Q: What surface of the target does the binder cover?

A: The target is a DUF397 domain-containing protein from Nocardia, and the site is a patch of strands bordered by loops and the start of a helix. The binder, a 64-residue minibinder, meets it with its second and third helices.

Q: Here is the target sequence: MMFTGPRRAGRRTSTYSDHGNGCVAVDFLSDSTGSHTALIEVTDTKLTDSPAILFTPAQWSAWQDEVASNELTNTNGCVNVTAAEGTWRVDAVDGTATFLFNETEWRAFRKGVLDNEFAANVAFATS

And here is the starting binder: MTEEEFDELFERLIRESTNPRRLAIYRTALRAFRALVKENGGATDEIIRSIFEVVRERMRELLQ

The predicted pose of the binder on its target:
């Protein structure tokens, strides 16, 4: 077994984003083998010094399901999403971050989720 | 390092930090650690190492 060390898969946004707006940015952080996702990091591209929200793989999977279904059950354990009047507010449950996305930004993220662009289990070509 | 030692260290860092950006990093790290430990059924060196690496990288970005 070769030890490759922790690494990042690389920050990405939905392919549906036009980069003229803020975007949900997603990165994957590996375990010490470099082969499996240990954590998922979410930031807001319109913030120069964006706080980061860290998901576990289980929380990430649950949140992706909530986003894909367009149901805001907020049972993922990491974020609470509130949608009202064209704004999607994403609050970290620990109070460390609040992101506000307009309809264009949110739809781009959701379309990326529906296309499986942010799957944690394949970020490092894992099985 | 044990789960309890990690918790105490980060609770101390949170309690003593006066920089709001550093404070957010520590709080985020502690929450993620606790979630991973709960999901795994215990702390491991791998979980601890992963969290420290994230903290180290975020601190580097903050200081640039």
């Amino acid at each position: 077994m070769m030890f490759t060390g922790p690494r990042r898969a690389g920050r990405r946004t939905s392919t549906y984003s036009d980069h003229g707006n803020g975007c949900v940015a997603v990165d994957f952080l590996s375990d010490s083998t470099g082969s499996h996702t240990a954590l998922i990091e979410v930031t807001d591209t319109k913030l120069t010094d964006s706080p980061a929200i860290l998901f576990t793989p289980a929380q990430w999977s649950a949140w992706q399901d909530e986003v894909a279904s367009n149901e805001l059950t907020n049972t993922n354990g990491c974020v609470n999403v509130t949608a009202a009047e064209g704004t999607w507010r994403v609050d970290a449950v620990d109070g460390t971050a609040t992101f506000l996305f307009n309809e264009t930004e949110w739809r781009a993220f959701r379309k990326g989720v529906l296309d499986n662009e942010f799957a944690a289990n394949v970020a490092f070509a894992t099985s | 390092m044990t789960e309890e030692e990690f918790d105490e260290l980060f609770e101390r860092l949170i309690r003593e930090s006066t920089n709001p950006r550093r404070l957010a990093i520590y709080r985020t790290a502690l929450r993620a650690f606790r979630a991973l430990v709960k999901e795994n059924g215990g702390a491991t060196d791998e979980i601890i190492r992963s969290i420290f690496e994230v903290v180290r990288e975020r601190m580097r970005e903050l200081l640039q």

How should I read each comparison?

A: Each mutant is made from the incumbent, the best design so far, and compared with it. All structures and changes in binding are computed, not measured.

Q: What does T28V, in the binder's second helix, do?

A: It is predicted to impair binding severely. T28 rests against target L54 and hydrogen-bonds to target T96. Valine touches both but has no hydroxyl for the bond, and binder R31 also loses its hydrogen bond to target Q59. Matching threonine's shape is apparently not enough.

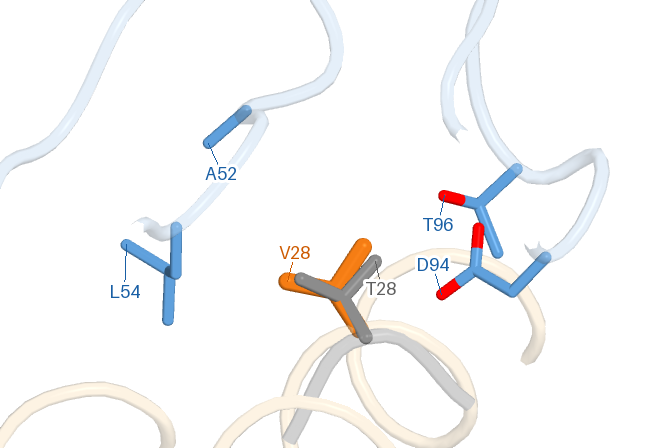
T28V is shown with target A52, L54, D94 and T96, the old side chain gray, the new one orange and the target's residues blue. Throughout, dashed lines are the polar contacts of just the one model drawn; the text counts only contacts that most of the models share.

Q: And A35V, further along that helix?

A: This substitution is also predicted to impair binding greatly. A35 only grazes target T56 and Q59, so there may be little room for a branched side chain. The mutant cannot be placed reliably on the target, which leaves that a guess.

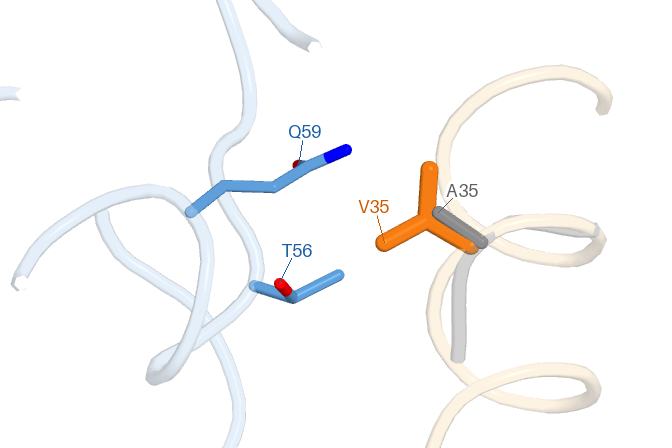
A35V is laid onto the earlier design's pose, beside target T56 and Q59.

Q: How does E39Q, in the same helix, fare?

A: The prediction is that it sharply impairs binding. Binder E39 lies against target T56 and hydrogen-bonds to it. Glutamine is similar in size but neutral, which suggests that the carboxylate matters, although there is no dependable model of the new contacts.

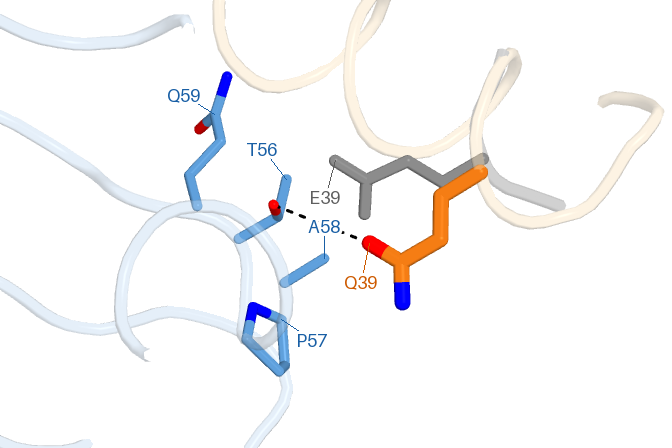
E39Q appears with target T56, P57, A58 and Q59.

Q: What about E57K, in the third helix?

A: It is predicted to impair binding by a wide margin. E57 forms a salt bridge with target R8. Lysine still touches R8 but brings positive charges together, probably turning attraction into repulsion. The bond from binder R31 to target Q59 disappears too.

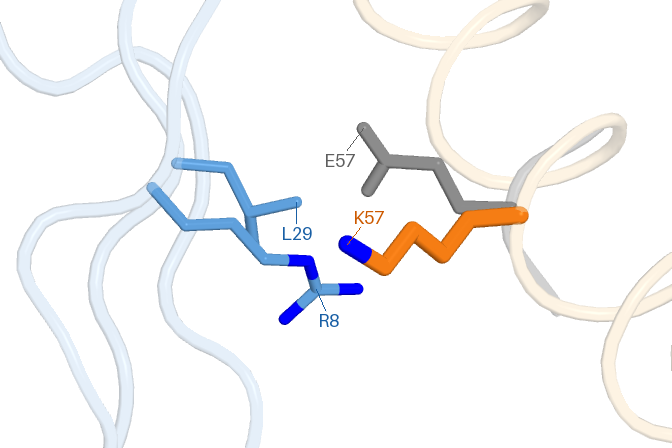
E57K is drawn beside target R8 and L29.

Q: What happens with E39R?

A: Arginine here is predicted to impair binding heavily. No trustworthy pose shows what replaces the bond to target T56. Taken with E39Q, the result suggests a preference for negative charge, which often suits the start of a helix like the target's just beyond T56.

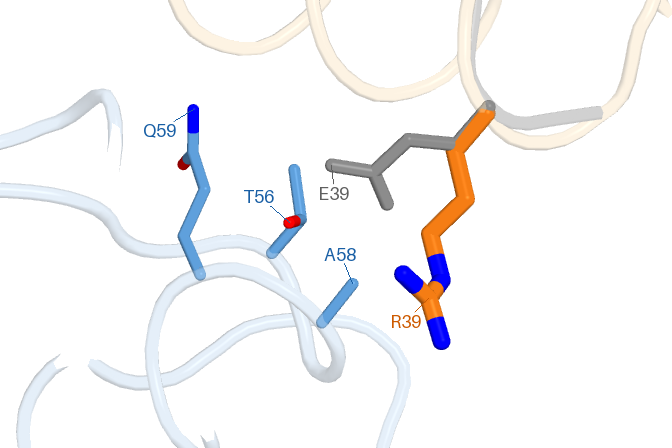
E39R is overlaid on the earlier design's pose, with target T56, A58 and Q59.

Q: And L36F, in the second helix?

A: It is predicted to impair binding. L36 nestles against target L39 and T56, whereas phenylalanine loses L39 and only brushes T56. Binder I47 picks up contact with L39, but that does not seem to compensate.

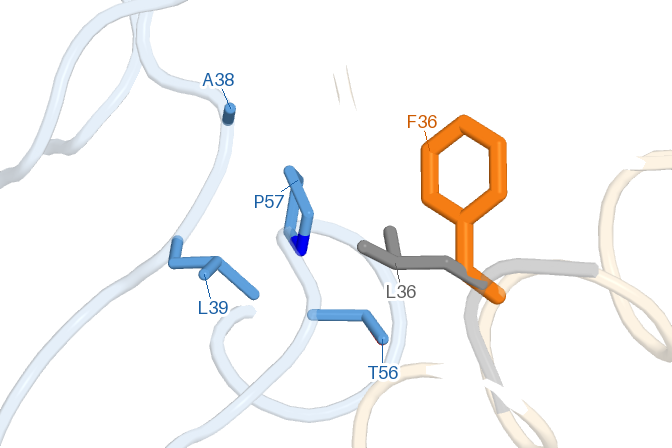
L36F is shown among target A38, L39, T56 and P57.

Q: What does R58T do in the third helix?

A: This mutant is predicted to impair binding drastically. R58 donates a hydrogen bond to the backbone of target S50. Threonine is probably too short to reach, though the mutant's placement is too uncertain to confirm it. The starting design is still the incumbent.

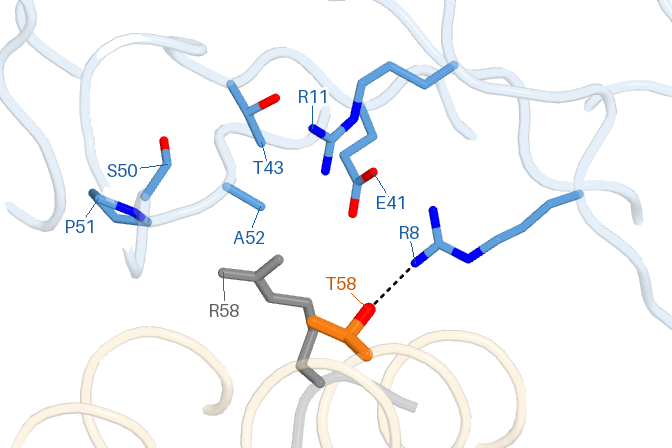
R58T appears with target R8, R11, E41, T43, S50, P51 and A52.

Q: How about E46Q, earlier in that helix?

A: It is predicted to improve binding, and the mutant becomes the incumbent. E46 hydrogen-bonds to the side chain and backbone of target S32, but holds its negative charge close to target D31. Glutamine gives up the S32 bonds and hydrogen-bonds to D31 instead. The likely benefit is that a neutral amide can pair with an acid that repels glutamate.

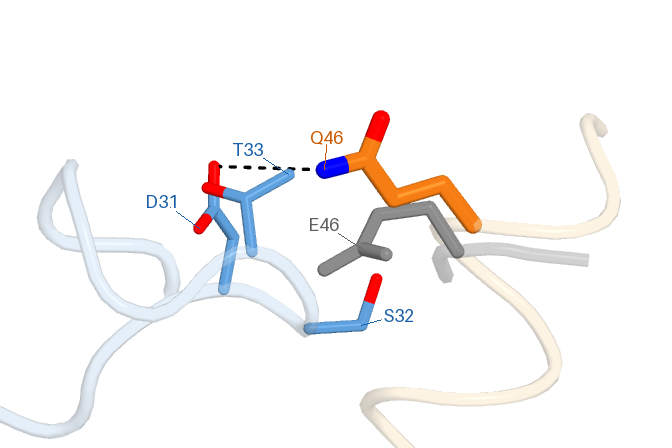
E46Q is drawn beside target D31, S32 and T33.

Q: What comes of R21N, in the second helix?

A: It is predicted to impair binding markedly. R21 has only a glancing contact with target D49, and asparagine makes no lasting contact with the target. Binder A24 also loses its packing against target T96. Weaker long-range attraction to D49 may contribute, but such slight contacts hardly explain so large an effect.

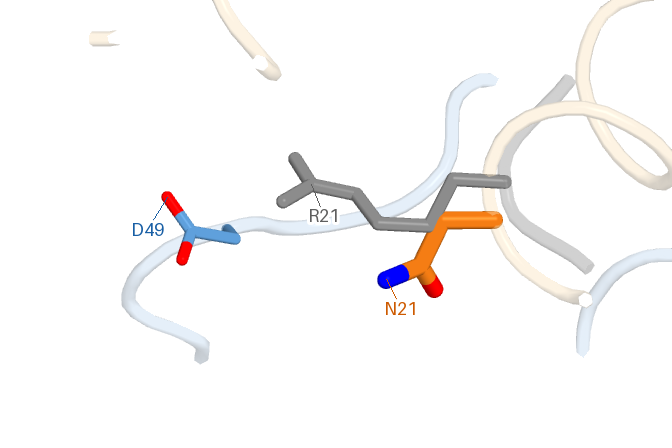
R21N is shown with target D49.

Q: And S50F, in the binder's third helix?

A: Phenylalanine is predicted to improve binding, so it joins Q46 in the incumbent. The serine hydrogen-bonds to the backbone of target S32, whereas the ring settles among target P6, L29, S30, D31, A38 and L39. Elsewhere, binder A32 gains contact with target L39 and binder V54 with target P6, while binder R49 leaves target S32. Burying this partly hydrophobic patch plausibly outweighs the lost bond.

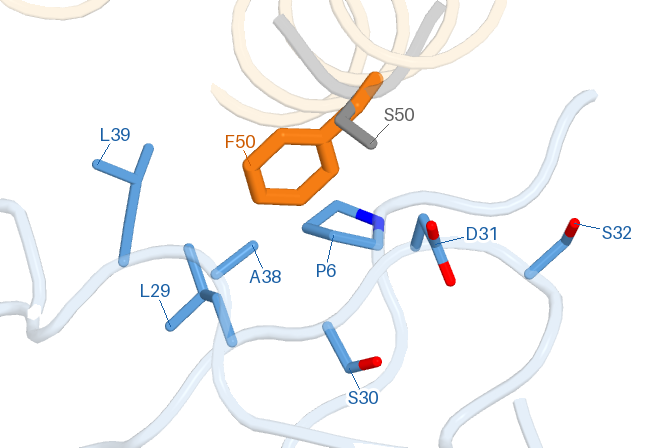
S50F appears among target P6, L29, S30, D31, S32, A38 and L39.

Q: What does E57R do to this incumbent?

A: The substitution is predicted to impair binding. Like glutamate, arginine lies against target P6, but the salt bridge to target R8 gives way to a contact between like charges. A new salt bridge with target E41 and some shifts in packing elsewhere apparently fail to repay that cost.

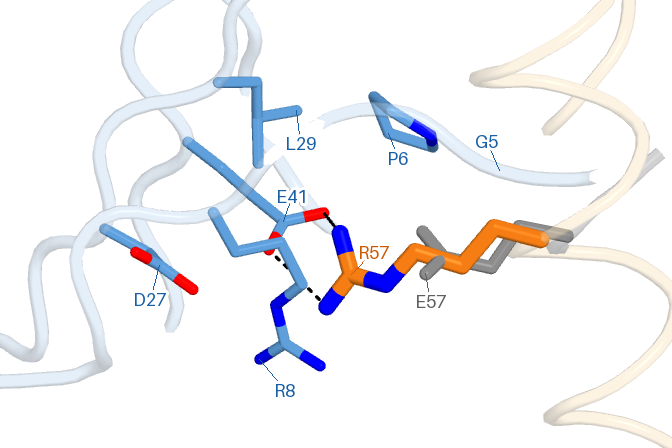
E57R is drawn with target G5, P6, R8, D27, L29 and E41.

Q: How does T28Q compare?

A: It is predicted to impair binding. Glutamine keeps a hydrogen bond to target T96 and adds one to the backbone of target A52, but no longer rests on target L54. Binder Q46 also loses its packing against target D31. Since valine keeps L54 without the bond and glutamine does the reverse, threonine may be favored for supplying both.

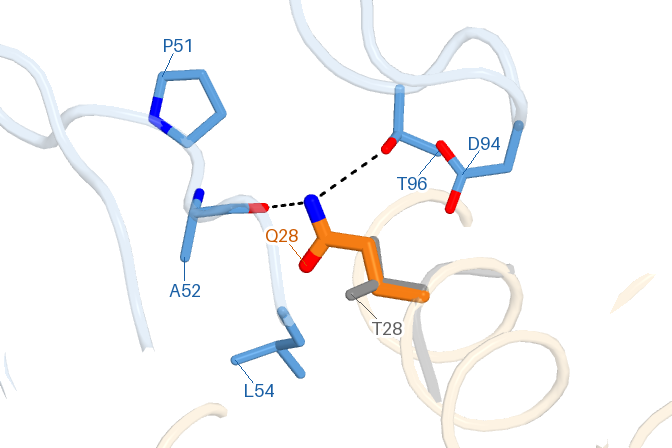
T28Q is shown with target P51, A52, L54, D94 and T96.

Q: What about F50Y?

A: Tyrosine is predicted to impair binding severely. It retains most of phenylalanine's neighbors and hydrogen-bonds to the backbone of target S30, but loses target L29. Binder Q46 lets go of target D31, and binder R31 loses its bond to target Q59. Accommodating the hydroxyl may shift the ring and unsettle the wider interface.

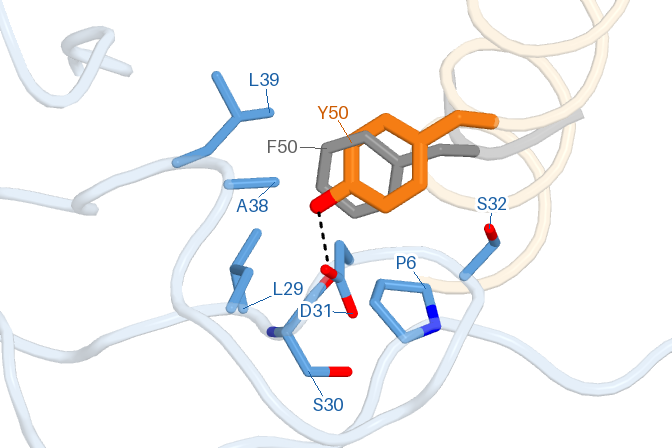
F50Y appears among target P6, L29, S30, D31, S32, A38 and L39.

Q: And L36Y?

A: Predicted binding is about the same, so the incumbent keeps leucine. Tyrosine gives up the packing against target L39 and T56, merely skimming A38 and T56, while binder E53 gains target F3 and binder V54 gains target L29. Those gains may offset the loss. The contacts do not settle why it fares better than L36F, which is made in a design lacking Q46 and F50.

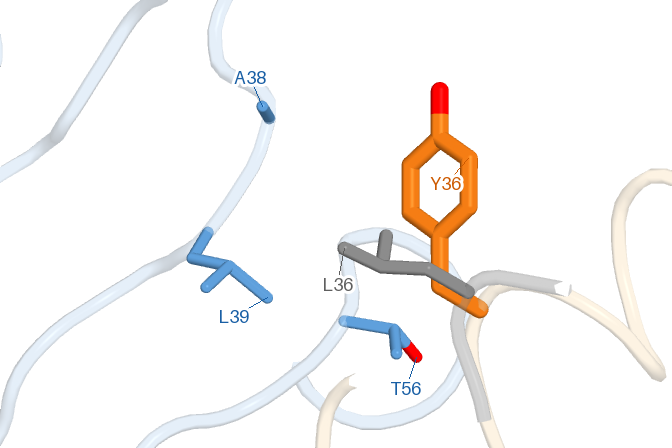
L36Y is drawn beside target A38, L39 and T56.

Q: What does R60F, late in the third helix, do?

A: It is predicted to leave binding essentially unchanged and is not carried forward. R60 scarcely reaches target T4, and phenylalanine finds no stable contact, which fits a position at the fringe of the interface.

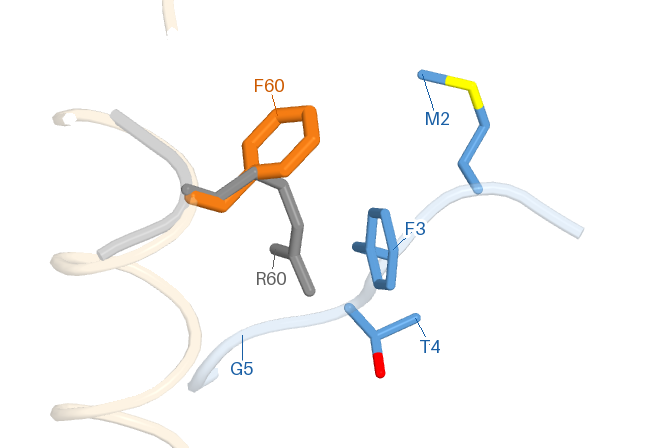
R60F is shown with target M2, F3, T4 and G5.

Q: How does E57D fare?

A: Aspartate is predicted to impair binding. It preserves the salt bridge with target R8 and the contact with P6, and also touches F3. Binder F50 gains target T37, while binder Q46 loses its packing against target D31. The shorter acid may pull the helix slightly out of position, but the contacts offer no clear explanation.

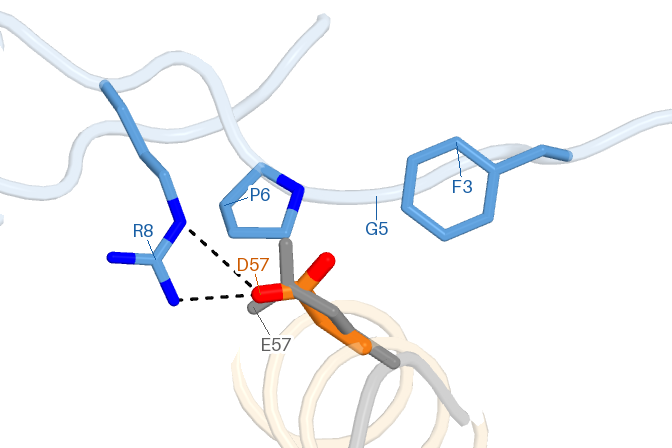
E57D appears with target F3, G5, P6 and R8.

Q: Which design is best overall?

A: E46Q/S50F, which is predicted to improve binding greatly over the start and has a confidently modelled interface. Its sequence is: MTEEEFDELFERLIRESTNPRRLAIYRTALRAFRALVKENGGATDQIIRFIFEVVRERMRELLQ

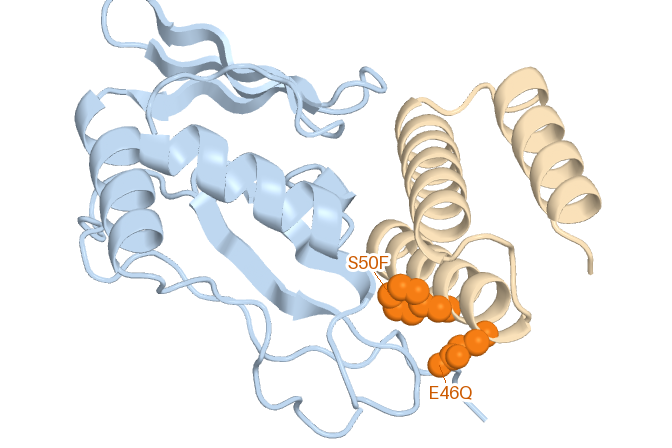
The whole complex is shown with the target pale blue, the binder pale orange and the side chains of E46Q/S50F as orange spheres.

Q: What does this target want from a binder?

A: On the binder's third helix, the predictions favor phenylalanine at 50 for the patch around target P6, L29 and L39, a neutral amide at 46 beside target D31, glutamate at 57 for target R8, and arginine at 58.

On the second helix, they favor threonine at 28 for target L54 and T96, a small residue at 35, glutamate at 39 for target T56 and, for less obvious reasons, arginine at 21. Leucine suits 36, with tyrosine tolerated. Binder R27 and R31 both engage target D94 in the model, though no mutant tests them.

The predictions argue against placing like charges beside target R8 or D31, adding a hydroxyl to the ring at binder position 50, removing the acid at 39, or shortening the side chains at 57 and 58.